# Binding around a loop phenylalanine of a transglutaminase-like protein

A phenylalanine sits on a loop of the target, a transglutaminase-like domain-containing protein from Eubacteriales. It shares the binding site with a helix rich in aromatic side chains and a rim of basic residues. An 84-residue minibinder lays its first and third helices across this surface. All structures and binding effects described here are computed, and none has been tested by experiment.

Target sequence: MEIKEAIEQCEKSGLEGIELIEYAQRLVNSNMKYSYTNSFDFPLRAFQKGRGYCWQQASALNYILRKLGFESKLVYSTKNIIPEGEYNGVIVKEHISGHVWCKVHYGGMEKDVCPRNVNNRFGKVHFKTVSKVRSWNIFICFFSYWGSAAVNSKRFKELKKIKKFMINAKE

Starting binder: MEIDKDEADEAQYKLEELMSEIMALVQKSEKNENKENFDKEKAKKKILSAMKELAEFVKKNSKYFSDTTKELTGLFLIIMKSLQ

Predicted starting complex, target first:
């Protein structure tokens, strides 16, 4: 589904306020399977493909909510207790991980909204944050990847070999 | 100077799209590098072209971005260039 079609469905629902926020949340959840296979696809493209992980799902929802006129922003925390759940047919035990979701201001309240779990609601999420909540930005995504990939990426491993060879040859 | 909020949002989305495109090309290149029909030089040229587009976009639209965003974009481009 194109993101514009999702926005149109929300507009045609006849819903407003919290009900519309929750409709958009469920629409993103139902349209996107949780996946890391396209982890760098721009979130609107990930939405179109129907798969993405927390950043891409939350970003798609944030985009929809802002186009609907809601005050929404992306937030993240590095330590969140994620309860046991099923992801793509695999049971994942309770664990601690980074997570990205939306904060939505409506009706004088600012509440968490997350599309990852179908049972989430305005102000009700399936995870417990145990570290500071910060504003999300795309550099967190890419520098975190770079840091993790520095150990395992073939491209980074090749760079490390070249740097080591040059240092040794210059000595 | 007053910055239109919608224009700033669109500039931010475009920045993120351009950065995502670079990373997606890198990810695709890494997945495909062992395949017989994979043209490594063509993939490298696409990545470098996308990096140039990002740099030009930030330059033309610098009024929408904080100094921090511009500095981090510059660092991103330096890192990506060193990996090519």

The phenylalanine is target F42, initially met by binder E17 and S20. Binder helix 1 runs from salt bridges with target R66 and K67, past this loop, to target F142 and Y145. Helix 3 covers target F139, F142, F143 and W146. Each design is made from, and compared with, the best so far, called the baseline.

## The target's F42 loop and basic rim

The first design combines S20W in helix 1 with T73Y in helix 3, and predicted binding is about the same. Where serine touches only target F42, tryptophan also reaches F40, D41, W55, I138 and C141 and hydrogen-bonds to the F40 backbone. Binder residue 73 only grazes target F139 in either form. Binder M19 loses target F142 and binder M23 loses target F40, which may offset the added surface. Neither mutation is kept.

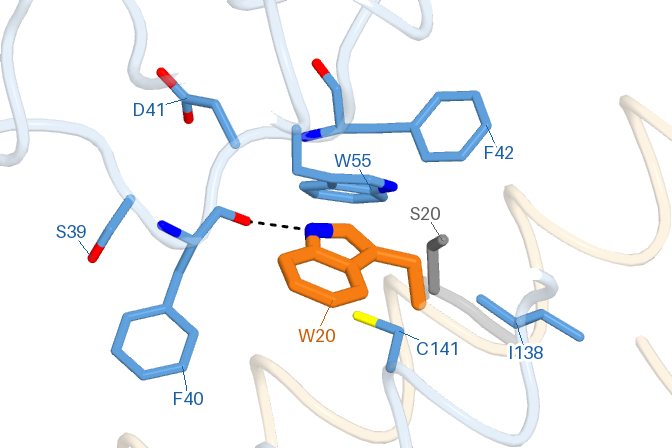
Binder S20W, with the old side chain gray and the new one orange, beside target F40, F42, W55 and I138 in blue. In every panel, a dashed line is a polar contact in that particular model; the text counts only contacts that most of the models share.

K5R, near the start of helix 1, is predicted to improve binding. Lysine and arginine both lie near the like charge of target R66, but arginine adds a hydrogen bond to the backbone of target F70. Its long, branched hydrogen-bond donor plausibly suits this loop. Farther away, binder I79 gains target I162 and binder L83 gains target W146. R5 enters the baseline.

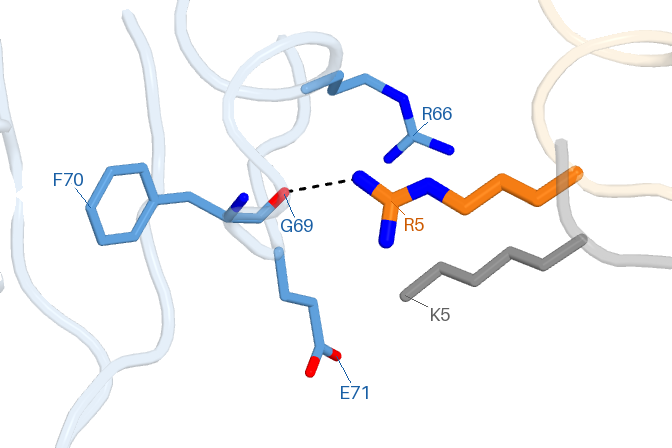
Binder K5R beside target R66, G69, F70 and E71.

Pairing S20D with I79D in helix 3 brings a large predicted loss. In the baseline, binder S20 rests against target F42, and binder I79 against target F143, L159 and I162. The mutant cannot be placed reliably, so its contacts are unknown. Burying a carboxylate against nonpolar side chains is costly, and either aspartate could be responsible. Both are dropped.

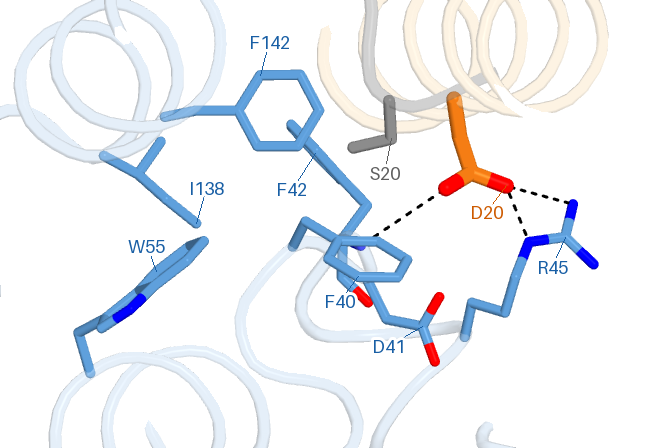
The site of binder S20D, with target F40, D41, F42 and R45.

With E16L and E17N, neighbours in helix 1, predicted binding is weaker. Leucine keeps the glutamate's contact with target F42, trades I138 for C141 and makes a backbone hydrogen bond to target Y145. Asparagine also stays on target F42, but replaces a salt bridge to R45 with a hydrogen bond. The binder shifts, and its M19 leaves target I138 and F139. The lost charge pair and the displaced packing may both matter, and the baseline stands.

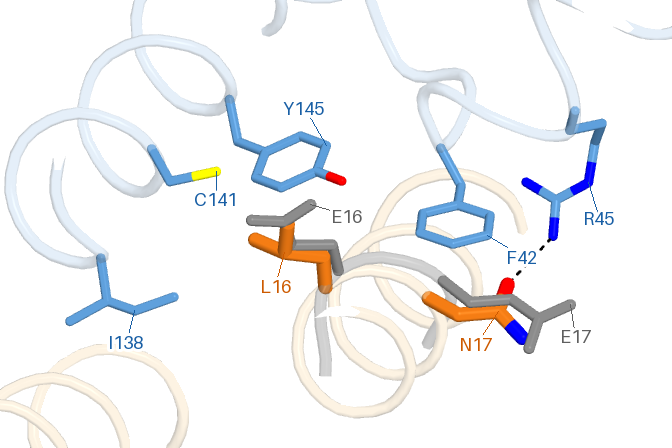
Binder E16L and E17N with target F42, R45, I138, C141 and Y145.

## The target's aromatic helix

M23K, in helix 1, is predicted to impair binding. Methionine lies among target F40, F142, Y145 and W146, whereas lysine retains only F142. The two side chains have similar reach, but a flexible thioether probably settles among these rings more readily than a charged amine that needs water. A hydrogen bond gained between binder Y13 and the target Y63 backbone does not compensate, and M23 stays.

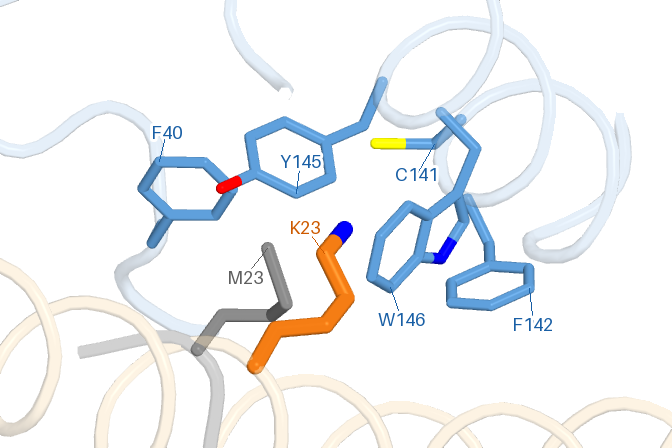
Binder M23K among target F40, F142, Y145 and W146.

When Y13H in helix 1 accompanies F76L in helix 3, the modelled interface deteriorates. Histidine still touches target Y63, as tyrosine does, and leucine keeps target F142 while adding F143. These contacts do not explain the loss, which cannot be assigned to either mutation. The pair is set aside.

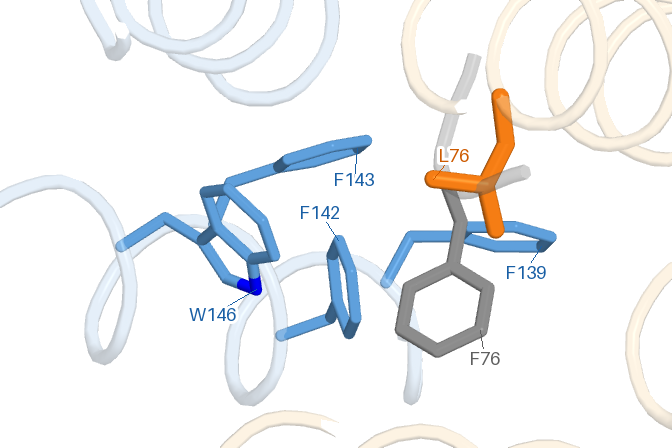
Binder F76L facing target F139, F142, F143 and W146.

Q27H in helix 1 and G74N in helix 3 together give a predicted gain. Histidine preserves glutamine's contact with target F40 and adds both packing and a hydrogen bond with Y145, as a polar ring can. Binder M23 also gains target I138. Binder residue 74 has no lasting contact in either form, although replacing a glycine could steady its helix. The two effects cannot be separated, and both mutations join the baseline.

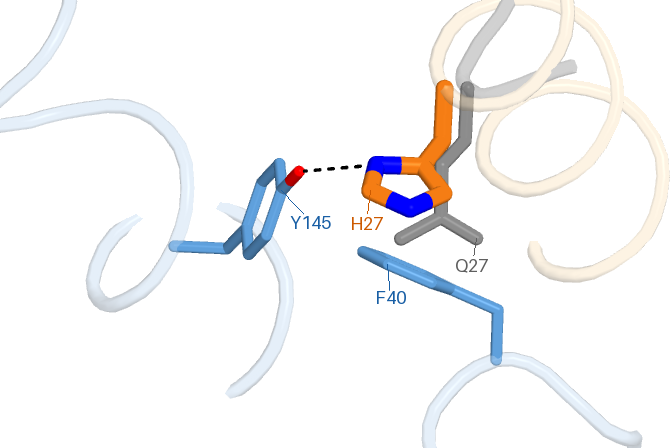
Binder Q27H beside target F40 and Y145.

The design carrying E17V in helix 1 and L72V in helix 3 is predicted to be very harmful. Binder V17 remains on target F42, and binder V72 touches target I138 as well as the leucine's partner, F139. The binder moves, however, separating its Y13, E16 and M19 from target Y63, I138 and F139, respectively. Short, beta-branched valines may seat the helices differently, and V17 cannot pair with target R45. Neither is retained.

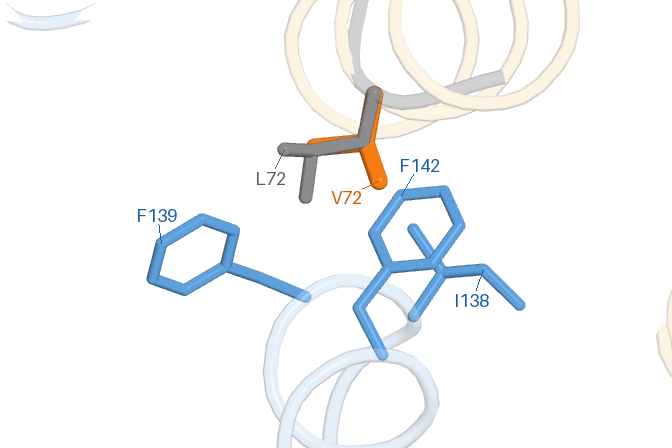
Binder L72V near target I138, F139 and F142, with the old binder laid onto the new pose.

V26M, toward the end of helix 1, is predicted to be harmless but no better. Both side chains lean on target W146, and the longer methionine finds no further partner. Valine seems to supply enough nonpolar surface here, and it remains in the baseline.

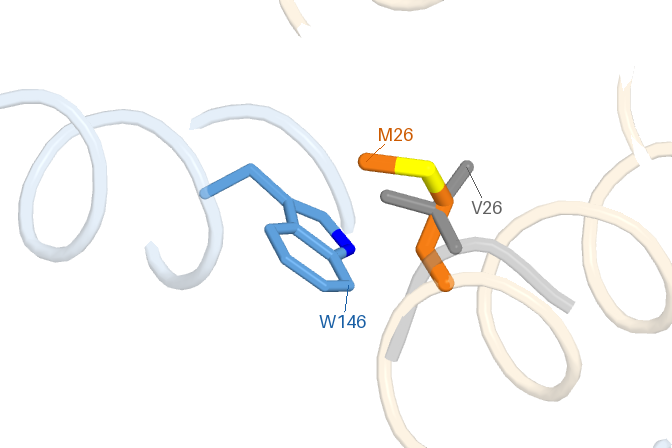
Binder V26M against target W146.

## The surface around target Y63 and the edge of binder helix 3

Predicted binding weakens with Y13Q in helix 1. In this baseline, tyrosine lies against target F42 and Y63 and hydrogen-bonds to N62 and the Y63 backbone. Glutamine exchanges all of this for a contact with target L44. Binder H27 also loses its hydrogen bond to target Y145, while binder D6 gains a salt bridge to target K67. The site appears to favor a broad ring with a polar tip, and Y13 stays.

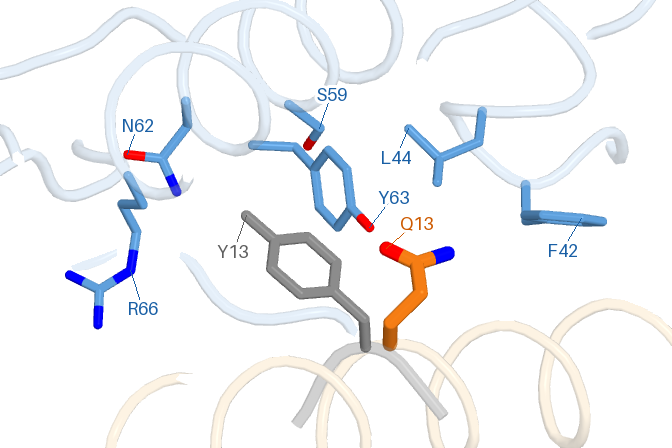
Binder Y13Q with target F42, L44, N62 and Y63.

E71F, in binder helix 3, leaves predicted binding essentially unchanged. Neither glutamate nor phenylalanine holds a contact with the target, so the ring presumably has little to bury against. Binder L75 loses target I162, binder I79 loses target L159, and the hydrogen bond from binder H27 to target Y145 lapses, which suggests that this bond is dispensable. The mutation is not carried forward.

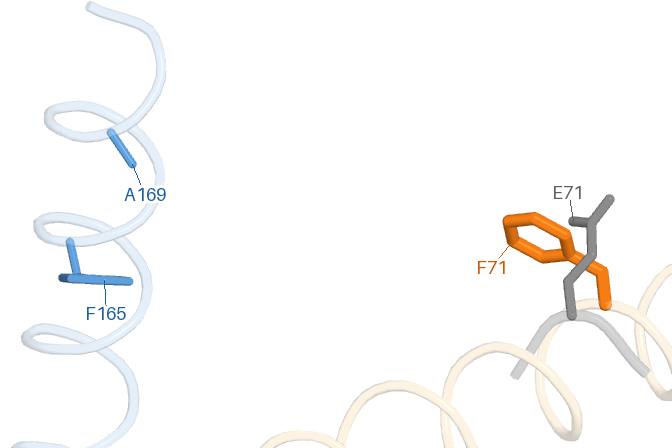
Binder E71F with target F165 and A169.

E16M, in the middle of helix 1, is predicted to be helpful. Glutamate touches target F42 and I138, and methionine keeps both while extending to P43, W55 and S59. A flexible, uncharged chain likely suits this mostly nonpolar recess better than a carboxylate. Nearby, binder Y13 gains packing on target S59 and a hydrogen bond to its backbone. The earlier leucine did not reach these additional residues, though it came with E17N and a shifted pose. M16 joins the baseline.

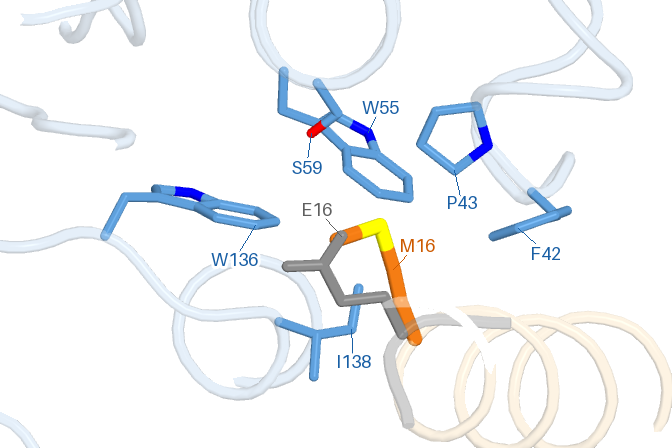
Binder E16M among target F42, P43, W55, S59 and I138.

Combining Y13V and M19F in helix 1 produces a predicted loss. Valine still touches target F42, L44 and Y63, but gives up S59 and all the tyrosine's hydrogen bonds. Phenylalanine keeps methionine's contacts with target I138 and F139 and adds F142, while binder M16 loses target F42. Removal of the tyrosine is a plausible cause, given Y13Q, but the rigid ring at binder position 19 may contribute. The baseline is unchanged.

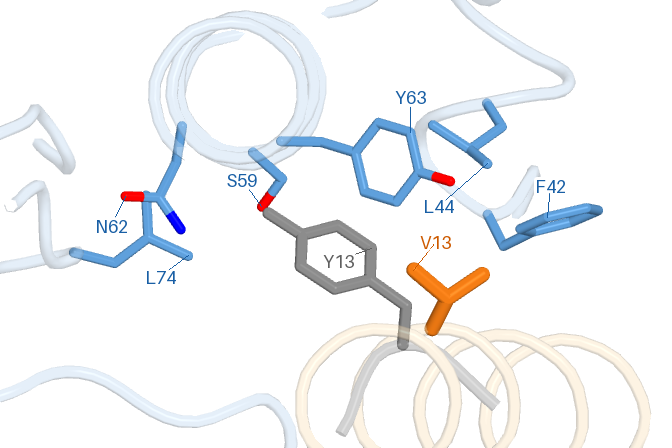
Binder Y13V with target F42, L44, S59, N62 and Y63.

## From target F139 across to the loop

With L72K and F76A, both in helix 3, predicted binding is stronger. Leucine touches target F139, F165 and M166, whereas lysine lies against F139 and F143, presumably through its methylene chain. Alanine retains the phenylalanine's partners, target F139 and F142. Binder T73 now meets target F139, and binder E30 and R5 gain hydrogen bonds to target W146 and the R66 backbone, respectively. Less bulk may let the helix settle differently, but neither mutation is tried alone. Both are kept.

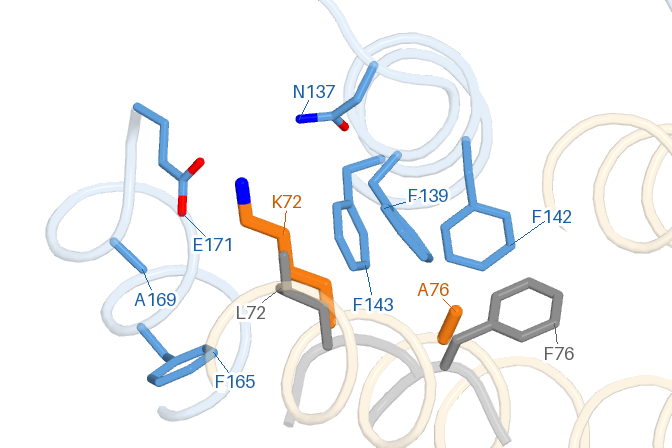
Binder L72K and F76A facing target F139, F142, F143 and F165.

L15F in helix 1, together with A76Q in helix 3, is predicted to impair binding severely. Binder residue 15 moves from target F139 to I138, and glutamine keeps target F142 but loses F139. The pose changes, taking binder M16 off target S59 and binder M23 and E30 off target W146. Size at binder position 76 is an incomplete explanation, since phenylalanine was accommodated earlier. A polar amide among the rings, or crowding by binder F15, could be at fault. Both mutations are discarded.

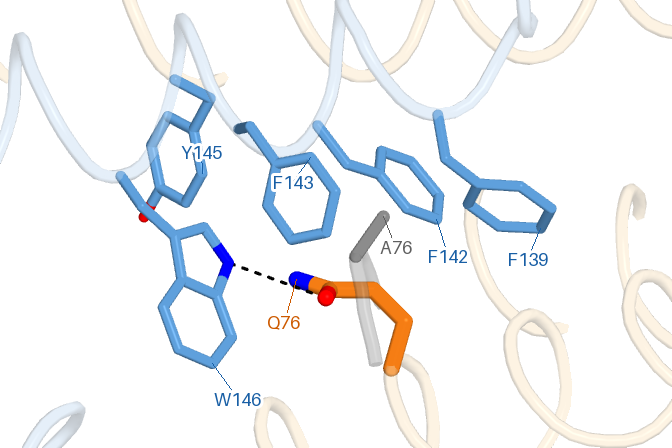
Binder A76Q with target F139, F142, F143 and W146.

S20W, now made alone, causes a large predicted loss. The baseline serine in helix 1 hydrogen-bonds to the backbone of target F42, while the tryptophan design has no dependable bound arrangement. In the first design, this tryptophan was tolerated and touched target F42, W55 and I138, all of which binder M16 now contacts. The two may compete for the same space, although the absence of T73Y and the other accumulated mutations could also matter. Serine stays.

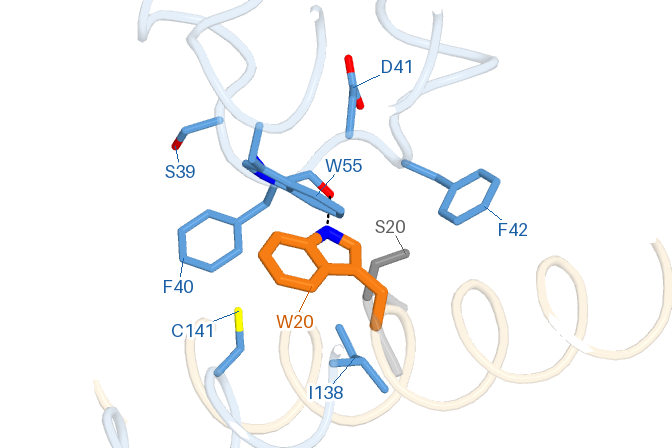
The site of binder S20W, with target F40, F42, W55 and I138.

## The interface as a whole

The best design carries K5R, E16M, Q27H, L72K, G74N and F76A. Its predicted binding is far stronger than that of the starting binder, and its interface is modelled with confidence.

Final binder: MEIDRDEADEAQYKLMELMSEIMALVHKSEKNENKENFDKEKAKKKILSAMKELAEFVKKNSKYFSDTTKEKTNLALIIMKSLQ

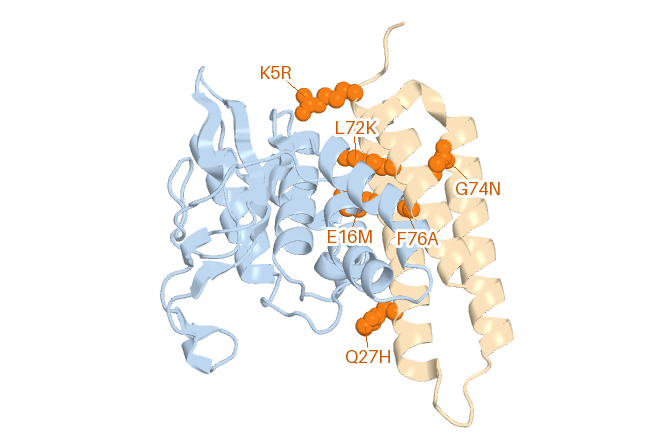
The final complex, with the target pale blue, the binder pale orange and the side chains that differ from the start as orange spheres.

The predictions favor a binder whose first helix surrounds target F42 and reaches the aromatic helix with flexible nonpolar side chains. Single mutations support methionine at binder positions 16 and 23, tyrosine at 13 for combined packing and hydrogen bonding, and arginine at 5 for the target backbone at the rim. Binder D9, E10 and E17 supply acidic partners for target R66, K67 and R45. Histidine at binder position 27 is favored, though only tried alongside G74N.

On helix 3, the predictions favor lysine at 72 together with alanine at 76, while nonpolar L75, I79, M80 and L83 cover target F142, F143 and W146. They disfavor lysine at binder position 23, removal of the tyrosine at 13, and tryptophan in place of serine at 20 in the final background. Paired mutations also caution, less specifically, against aspartates at 20 and 79, valines at 17 and 72, and phenylalanine at 15 with glutamine at 76. Added nonpolar surface is predicted to help where it reaches an unfilled part of the site and leaves the neighbouring contacts largely in place.